# Designing a minibinder for an archaeal Roadblock/LAMTOR2 protein

How can a small protein satisfy exposed backbone groups, cover greasy side chains and accommodate both kinds of charge at once? This site on an archaeal Roadblock/LAMTOR2 domain-containing protein combines a strand edge, a largely nonpolar helical face bearing an arginine, and an acidic loop.

Target sequence: MTATRASLDGILEGLRGTNGVVASTVISRDGIPVASDLPDSVNLEVLALRTAFMQGIGELVMESVEDEEAKTVIIVATQHYILTTPIDERNILVVVLDRSVEVGGMLFDVAETAGTIRRVLEGGS

Starting binder, 64 residues: MVKIIFLLSSGETIEFYIDDDGDVSAYQYGDNDDISDEIIDVLKNAVSAFARDINDLDDEVFEQ

Backbone model:
Amino acid sequence: MTATRASLDGILEGLRGTNGVVASTVISRDGIPVASDLPDSVNLEVLALRTAFMQGIGELVMESVEDEEAKTVIIVATQHYILTTPIDERNILVVVLDRSVEVGGMLFDVAETAGTIRRVLEGGS
Amino acid sequence: MVKIIFLLSSGETIEFYIDDDGDVSAYQYGDNDDISDEIIDVLKNAVSAFARDINDLDDEVFEQ
């Protein structure tokens, strides 16, 4: 992992400026946080483990289906939406949304953010 | 009620509904017959094994 933490922090802070975004984090597929922008009230370790597991399950199962991949996992919890989407082979973007937002309207912003993070992580120095 | 939505690269979705007892129901949405019942059952079983963790997610991750 050779990404600059400051660039990732800035990208996540920018995402937090979007209405309805409560928290976001970049995690490894093993559930280890890489960068985060979240309130103190969020248990990062539990969030990272649970979301990495669900994304990984979707990807593993769908590997057996030609021309299909699990792209984004959305957990509709009681008070939040929790979205996970792949960044690259090692990393996942997790975004926590307030239930008051329209989750469909956020999918493009989340995907675009993941692409930006991927380019930072791939960027040479 | 909690649910999990798997958004596929095709744009189709597979949805799993988890009730308070942890029982899981699966629904696939779209004009497709591309995803076999066996694949959906494998995914359903995996979701079922994790269902309690998913039901408890708000309480365990966020301040009460």
């Amino acid at each position: 992992m050779t990404a600059t933490r400051a660039s990732l922090d800035g990208i996540l802070e920018g995402l937090r400026g979007t209405n309805g975004v409560v928290a976001s984090t970049v995690i490894s597929r093993d559930g280890i946080p890489v960068a985060s922008d979240l309130p103190d009230s969020v248990n990062l370790e539990v969030l990272a483990l649970r979301t990495a597991f669900m994304q990984g399950i979707g990807e593993l199962v769908m590997e057996s289906v030609e021309d299909e991949e699990a792209k984004t996992v959305i957990i509709v919890a009681t008070q939040h939406y929790i979205l996970t989407t792949p960044i690259d082979e090692r990393n996942i973007l997790v975004v926590v949304l307030d239930r008051s937002v329209e989750v469909g309207g956020m999918l493009f912003d989340v995907a675009e953010t993941a692409g930006t993070i991927r380019r930072v992580l791939e960027g040479g120095s | 009620m909690v649910k999990i939505i798997f958004l596929l690269s095709s744009g189709e979705t597979i949805e799993f509904y988890i009730d308070d007892d942890g029982d899981v129901s699966a629904y696939q949405y779209g004009d497709n017959d591309d995803i076999s019942d066996e694949i959906i059952d494998v995914l359903k079983n995996a979701v079922s094994a994790f269902a309690r963790d998913i039901n408890d997610l708000d309480d365990e991750v966020f301040e009460q």

All structures and binding effects here are computed, not measured, and may be mistaken. Edited residues belong to the binder, and the residues they touch belong to the target. Each candidate is built on the incumbent, the best design so far, and its edits carry forward only if it outranks that design.

## The strand edge and the binder's helix

Ser9 hydrogen-bonds to target Glu69, Asp53 pairs with Arg50, and Asp58 bonds to His80 and nearby backbone. Which is predicted to bind more strongly, the incumbent or p.Ser9Tyr, p.Asp53Lys and p.Asp58Tyr?

Result: The incumbent, by far. Tyr9 adds packing, but Lys53 sets like charge beside Arg50 and Tyr58 forfeits the aspartate's hydrogen bonds. Either could be costly.

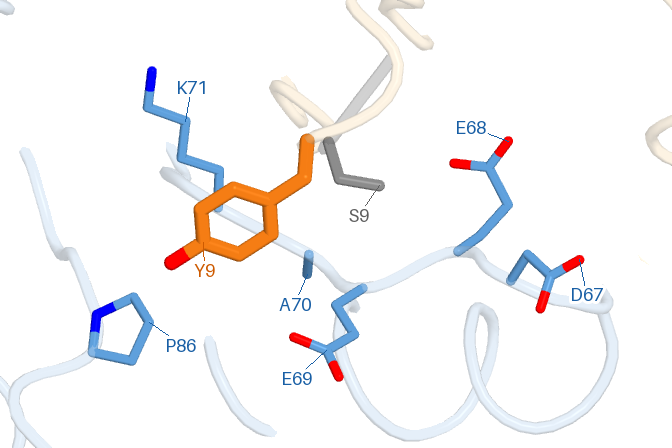
p.Ser9Tyr near target Glu69, Ala70 and Lys71, with the old side chain gray, the new one orange and target residues blue. Each close-up shows one of several predicted models, with close polar atoms joined by dashes; the text goes by what most predictions agree on, which may be fewer bonds.

Leu57 rests against target Arg50, Ile75 and Ile82. Does p.Leu57Pro, with p.Ser9Glu and p.Asp58Glu at the hydrogen-bonding positions just described, lose predicted affinity?

Result: Yes. Glu58 still bonds to His80, but Glu9 approaches the like-charged Glu69, and Pro57 leaves Ile82 and may disturb the helix.

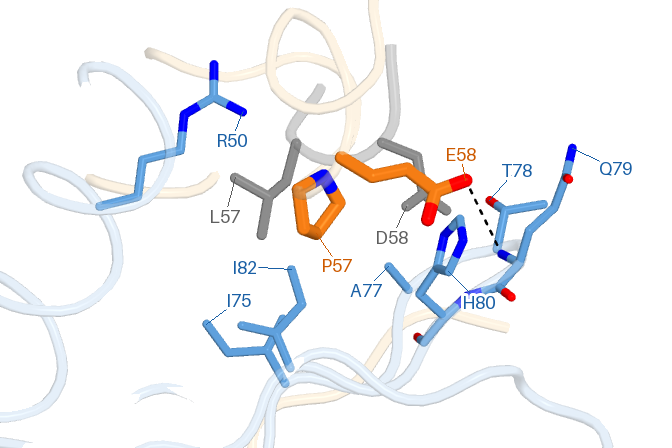
p.Asp58Glu and p.Leu57Pro near target Ile75, His80 and Ile82.

Phe6 covers target Gly58 and Val73, Val61 meets Val46 and Leu47, and Phe62 touches Val42, His80 and Val96. Do p.Phe6Asn, p.Val61Trp and p.Phe62Ser make a stronger predicted binder?

Result: No, a far weaker one. No reliable pose emerges, so blaming the two lost phenylalanines is conjecture.

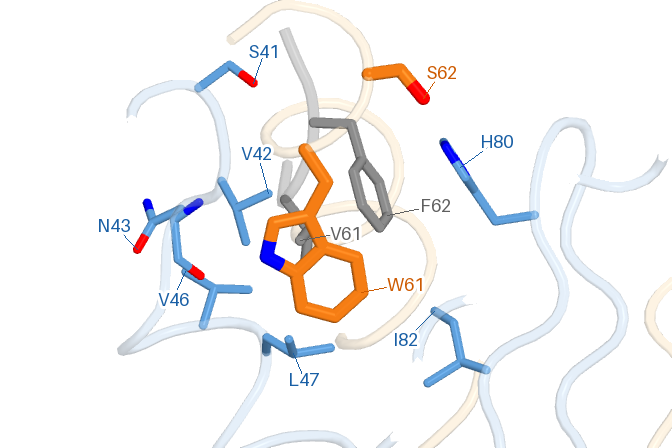
p.Val61Trp and p.Phe62Ser, overlaid on the earlier pose, near target Val42, Val46 and Leu47.

Ile4 grazes target Met54, Ala46 touches Ile57, and Val61 also bonds to Asn43 through its backbone. Do p.Ile4Val, p.Ala46Ser and p.Val61Leu impair modelled binding?

Result: No, it is left intact. These conservative replacements keep nearly the same partners.

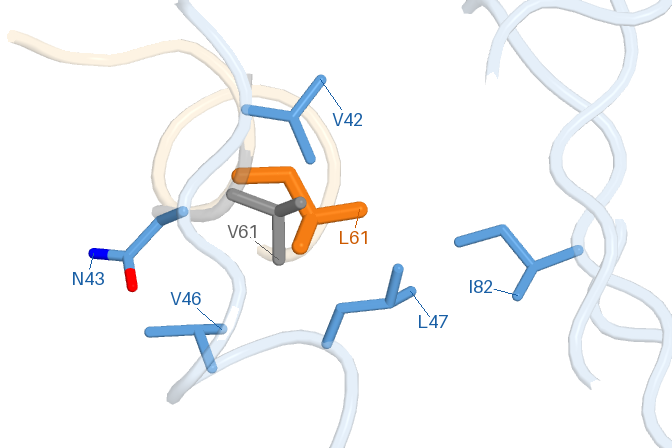
p.Val61Leu near target Asn43, Val46 and Leu47.

Phe6 lies over target Gly58, Val42 against Val61, and Leu57 against Ile75 and Ile82. How do p.Phe6Tyr, p.Val42Arg and p.Leu57Ile rank against the incumbent?

Result: The candidate appears stronger and becomes the incumbent. Tyr6 bonds to the Met54 backbone, Arg42 bonds to Ser64, and Ile57 keeps both isoleucine contacts. Adding hydrogen bonds while retaining most packing may explain the gain.

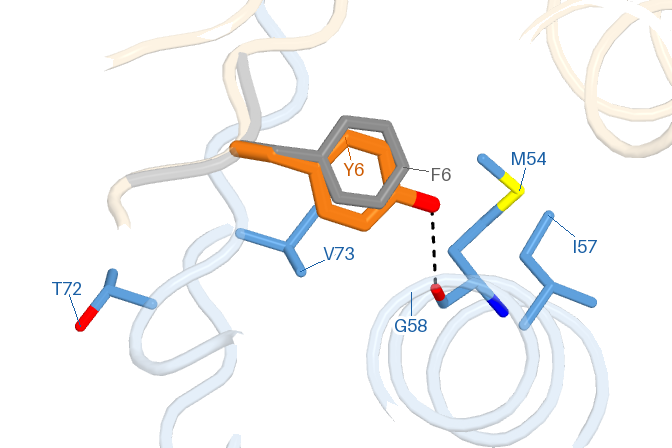
p.Phe6Tyr near target Met54, Gly58 and Val73.

## The acidic loop and the face around Arg50

Ser10 hydrogen-bonds to target Glu68, Ile35 touches that same residue, and Ile54 meets Met54. Do p.Ser10Glu, p.Ile35Val and p.Ile54Glu cost predicted affinity?

Result: Yes, heavily. Glu10 loses the Glu68 bonds, Val35 only brushes Met62, and Glu54 trades Met54 for Arg50. Carboxylates probably suit neither the acidic loop nor the greasy patch.

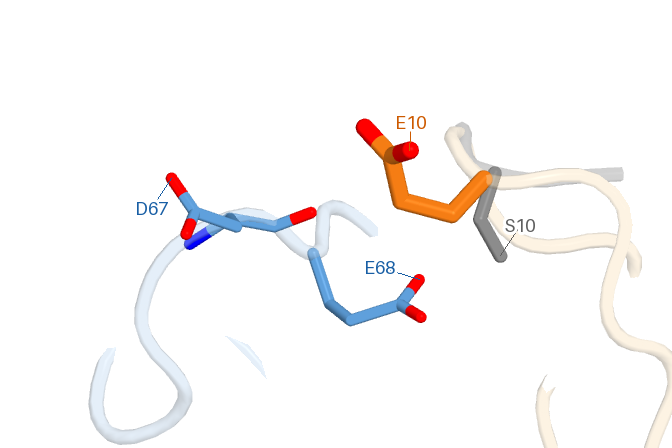
p.Ser10Glu near target Asp67 and Glu68.

Ile35 touches target Glu68, Ala46 touches Ile57, and Val61 sits against Val46 and Leu47. Is a candidate with p.Ile35Met, p.Ala46Gln and p.Val61Lys expected to bind more strongly?

Result: No, more weakly. Met35 finds Met62 and Gln46 keeps its partner, but Lys61 leaves its nonpolar neighbours and Asp58 loses its His80 bond. The helix end seems dislodged.

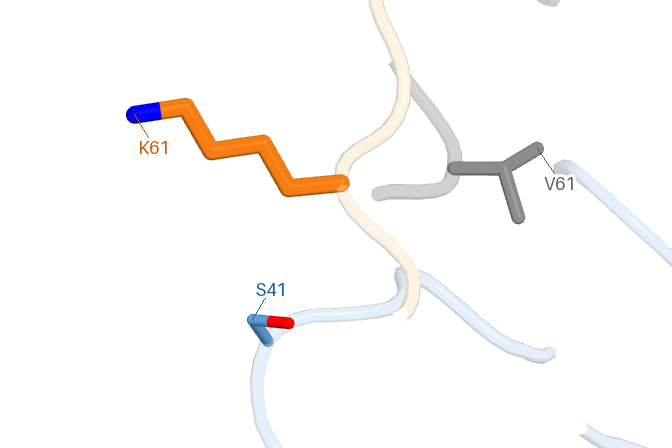
p.Val61Lys near target Ser41, with the old binder overlaid on the new pose.

Asp53 contacts target Arg50, Glu60 forms a salt bridge with it, and Ile57 touches Ile75 and Ile82. Do p.Asp53Gln, p.Ile57Phe and p.Glu60Thr impair predicted binding?

Result: No, it holds steady. All three new residues lie against Arg50, and Phe57 reaches Leu47, perhaps offsetting the lost salt bridge.

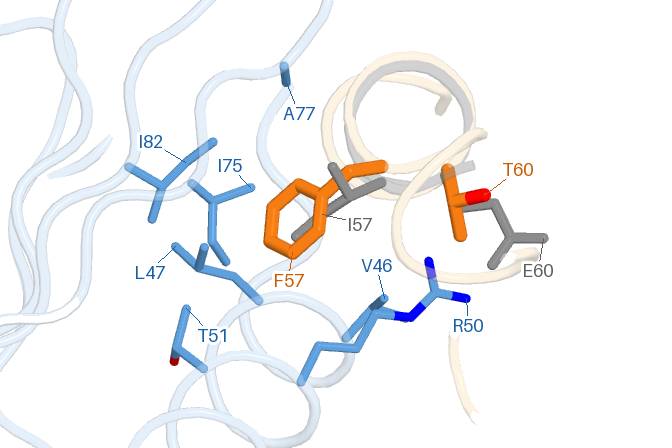
p.Ile57Phe and p.Glu60Thr near target Val46, Leu47 and Arg50.

Ile4 now leans on target Met54, Asp34 has no steady partner, and Glu60 pairs with Arg50. Which is predicted to bind better, the incumbent or p.Ile4Val, p.Asp34Ser and p.Glu60Asp?

Result: The candidate, which becomes the incumbent. Val4 keeps Met54 and Ser34 grazes Val65. Asp60 retains the salt bridge and, along with binder Phe50 and Ile57, now presses against Arg50, suggesting a snugger fit.

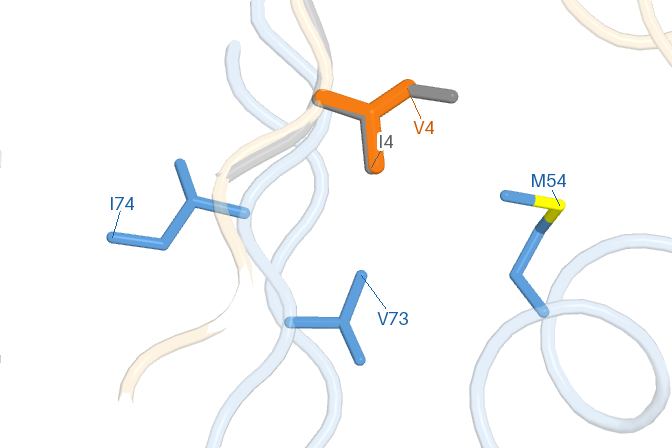
p.Ile4Val near target Met54, Val73 and Ile74.

Val4 and Ile54 both touch target Met54, while Gln64 skims Ser41. Do p.Val4Ala, p.Ile54Met and p.Gln64Asn lose modelled affinity?

Result: No, it is preserved. Ala4 makes little contact, but the new methionine adds Ile75 and Asn64 settles against Ser41, possibly balancing the loss.

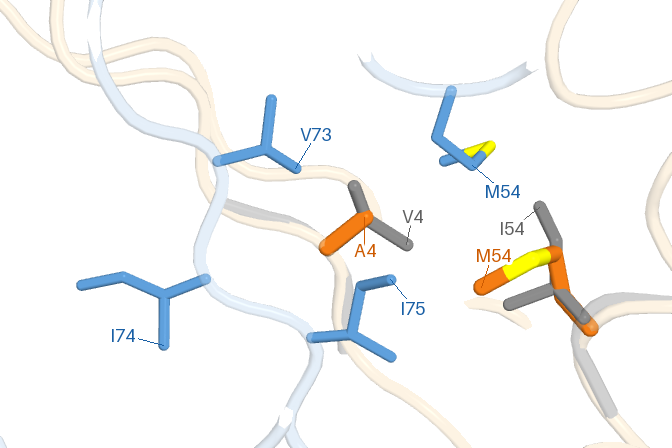
p.Ile54Met and p.Val4Ala near target Met54 and Ile75.

## The strand's end and its helical neighbours

Leu8 sits against target Met62 and Glu68, Arg42 bonds to Ser64, and Asp60 pairs with Arg50. Do p.Leu8Arg, p.Arg42Gln and p.Asp60Pro yield a stronger predicted binder?

Result: No, a much weaker one. Arg8 gains a salt bridge to Glu66, but binder Ser9 and Ser10 lose bonds to the acidic loop. Gln42 drops Ser64 and Pro60 has no steady contact. One new ion pair apparently cannot repay all this.

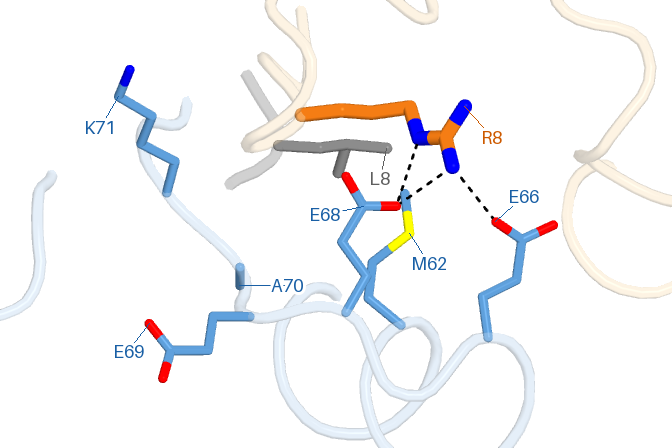
p.Leu8Arg near target Met62, Glu66 and Glu68.

Tyr6 bonds to the target's Met54 backbone, Leu8 touches Met62, and Gln64 skims Ser41. Do p.Tyr6Val, p.Leu8Trp and p.Gln64Ser impair computed binding?

Result: Yes. Ser64 changes little and Trp8 touches more residues, but Val6 loses the hydroxyl bond and binder Ser9 loses its backbone pairing with Glu69. The bulky ring may pry the strand's end away.

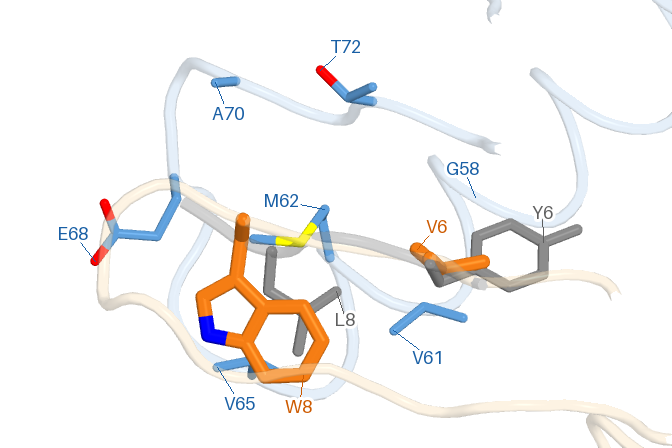
p.Leu8Trp and p.Tyr6Val near target Gly58, Val61 and Met62.

Leu7 pairs with target Lys71 and Thr72, Ile54 touches Met54, and Asp60 bridges to Arg50. How do p.Leu7Tyr, p.Ile54Lys and p.Asp60Asn rank against the incumbent?

Result: The incumbent appears far stronger. Tyr7 adds Ile74 and Leu107, but Asn60 offers Arg50 only a hydrogen bond. Lys54 abandons Met54 and, like the earlier glutamate, probably puts charge where nonpolar contact is needed.

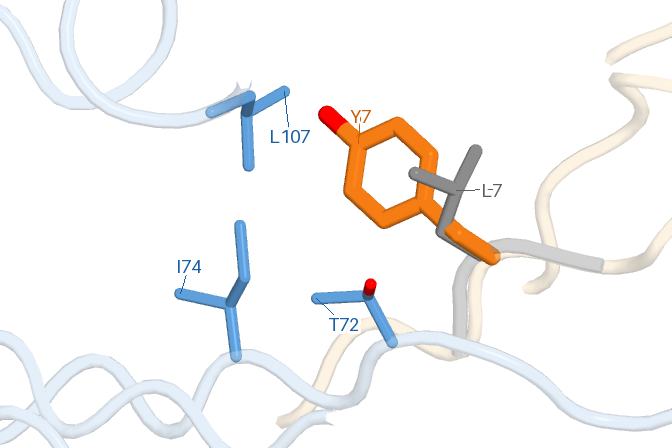
p.Leu7Tyr near target Thr72, Ile74 and Leu107.

Ile39 touches target Val65, Arg42 bonds to Ser64, and Glu63 bonds to Gln79. Do p.Ile39Val, p.Arg42Lys and p.Glu63Ile lose predicted affinity?

Result: No, it is preserved. Val39 and Lys42 keep their packing, and Ile63 makes a backbone bond to Ser41. The two lost hydrogen bonds seem dispensable here.

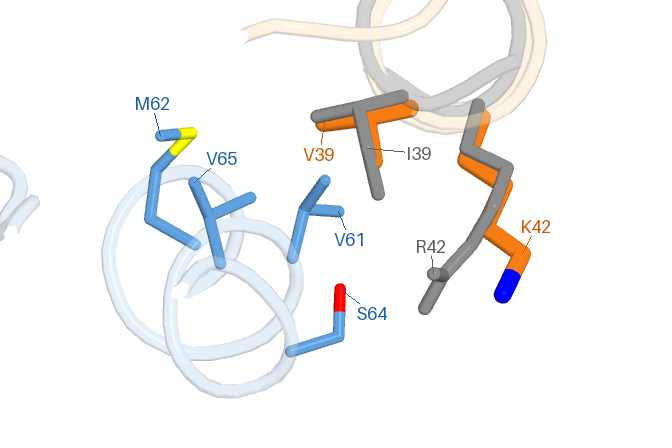
p.Ile39Val and p.Arg42Lys near target Val61, Ser64 and Val65.

## The His80 turn and contacts across the interface

Tyr6 bonds to target Met54, Ile39 touches Val65, and Asp58 bonds to His80 and the Thr78 and Gln79 backbone. Are p.Tyr6Phe, p.Ile39Val and p.Asp58Tyr expected to strengthen binding?

Result: No, they weaken it greatly. Phe6 and Tyr58 still pack but lose their hydrogen bonds. Val39 was tolerated before, so suspicion falls on those two.

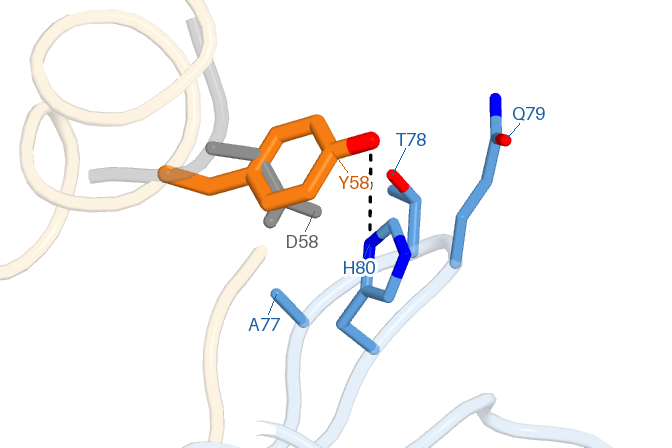
p.Asp58Tyr near target Thr78, Gln79 and His80.

Arg42 bonds to target Ser64, Asp53 pairs with Arg50, and Asp58 holds the His80 turn. Do p.Arg42Glu, p.Asp53Pro and p.Asp58Glu impair modelled binding?

Result: No, it stays intact. Glu42 still touches Val61, Pro53 keeps a backbone bond to Arg50, and Glu58 preserves the turn's hydrogen bonds. Either carboxylate appears to serve at position 58.

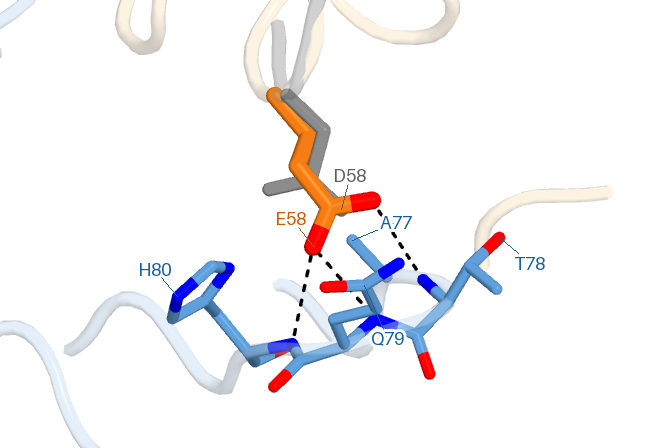
p.Asp58Glu near target Thr78, Gln79 and His80.

Ile5 pairs with target Ile74, Leu8 touches Met62 and Glu68, and Ser10 bonds to Glu68. Which is predicted to bind more strongly, the incumbent or p.Ile5Leu, p.Leu8Tyr and p.Ser10Thr?

Result: The incumbent. Tyr8 keeps its partners, but Leu5 retains only backbone pairing and Thr10 loses the Glu68 bonds. A looser hold on the loop may be responsible.

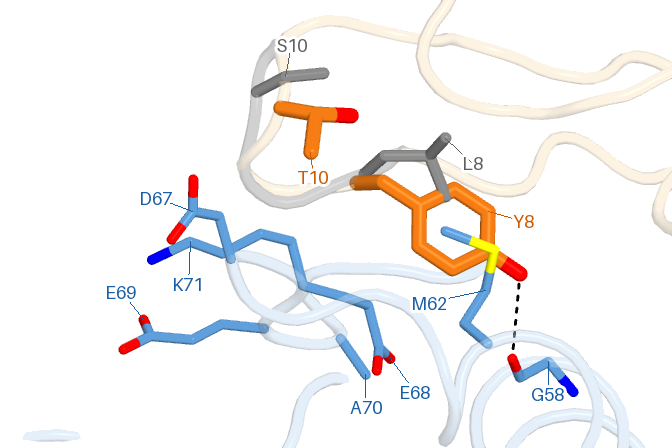
p.Leu8Tyr and p.Ser10Thr near target Met62, Asp67 and Glu68.

Leu8 meets target Met62, Arg42 meets Val61 and Ser64, and Phe50 spans Arg50, Phe53 and Met54. Do p.Leu8His, p.Arg42Pro and p.Phe50Asp cost computed affinity?

Result: Yes. His8 bonds to Glu66 and Pro42 keeps Val61, but Asp50 touches only Phe53. Lost aromatic cover and two broken backbone pairings at the strand's end probably contribute.

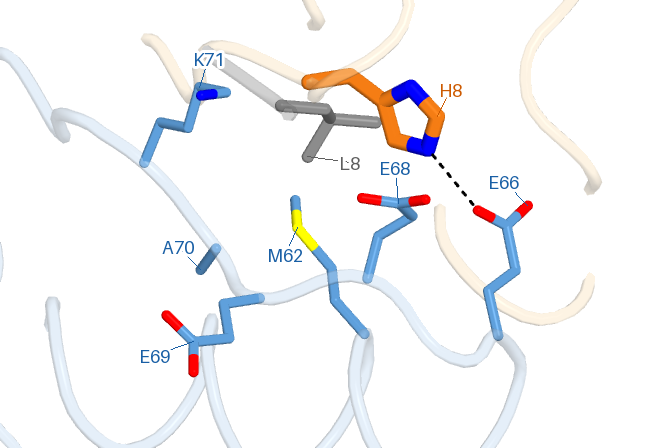
p.Leu8His near target Met62, Glu66 and Glu68.

Glu12 lies near the like-charged target Glu68, Asp53 pairs with Arg50, and Ile54 touches Met54. Do p.Glu12Asp, p.Asp53Pro and p.Ile54Leu make a stronger predicted binder?

Result: Yes, and the edits carry forward. Asp12 remains near Glu68, Pro53 keeps the backbone bond to Arg50, and Leu54 reaches Ile75 as well as Met54. Fuller packing may help, though no edit is isolated.

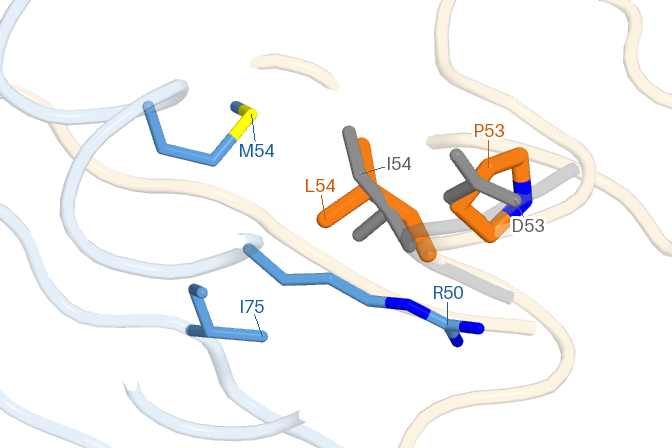
p.Ile54Leu and p.Asp53Pro near target Arg50, Met54 and Ile75.

## What this target asks of a binder

That candidate is the overall best, predicted to bind far more strongly than the start, with a confidently modelled interface. It carries p.Ile4Val, p.Phe6Tyr, p.Glu12Asp, p.Asp34Ser, p.Val42Arg, p.Asp53Pro, p.Ile54Leu, p.Leu57Ile and p.Glu60Asp.

Its sequence: MVKVIYLLSSGDTIEFYIDDDGDVSAYQYGDNDSISDEIIDRLKNAVSAFARPLNDIDDDVFEQ

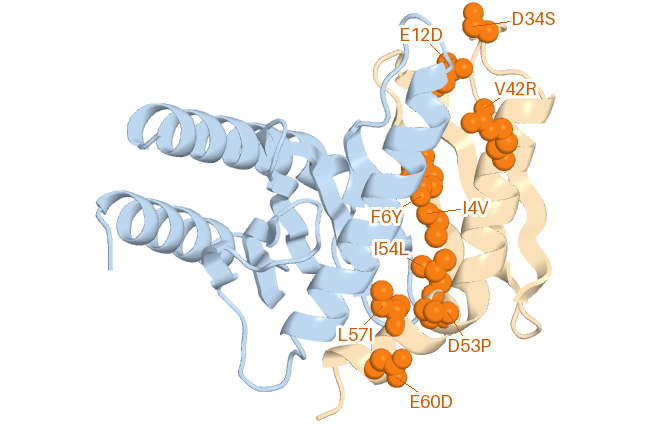
The whole final complex, target pale blue and binder pale orange, with side chains that differ from the start as orange spheres.

Because edits came in groups, each positional preference is an inference. The predictions favor a binder strand whose residues 3, 5 and 7 pair with the target's strand edge. Along it, they favor tyrosine at 6 to reach the target's Met54 backbone, leucine at 8, and serines at 9 and 10 to hold the acidic loop.

In the binder's helix, they favor phenylalanine at 50, nonpolar side chains at 54 and 57, a carboxylate at 58 for the target's His80 turn, and aspartate at 60 for target Arg50. Valine or leucine suits 61, and Phe62 is best retained. Position 42 is permissive, and 53 needs no negative charge.

The predictions argue against bulky or charged replacements at 8, glutamate at 9 or 10, lysine at 53, charge at 50, 54 or 61, and tyrosine at 58.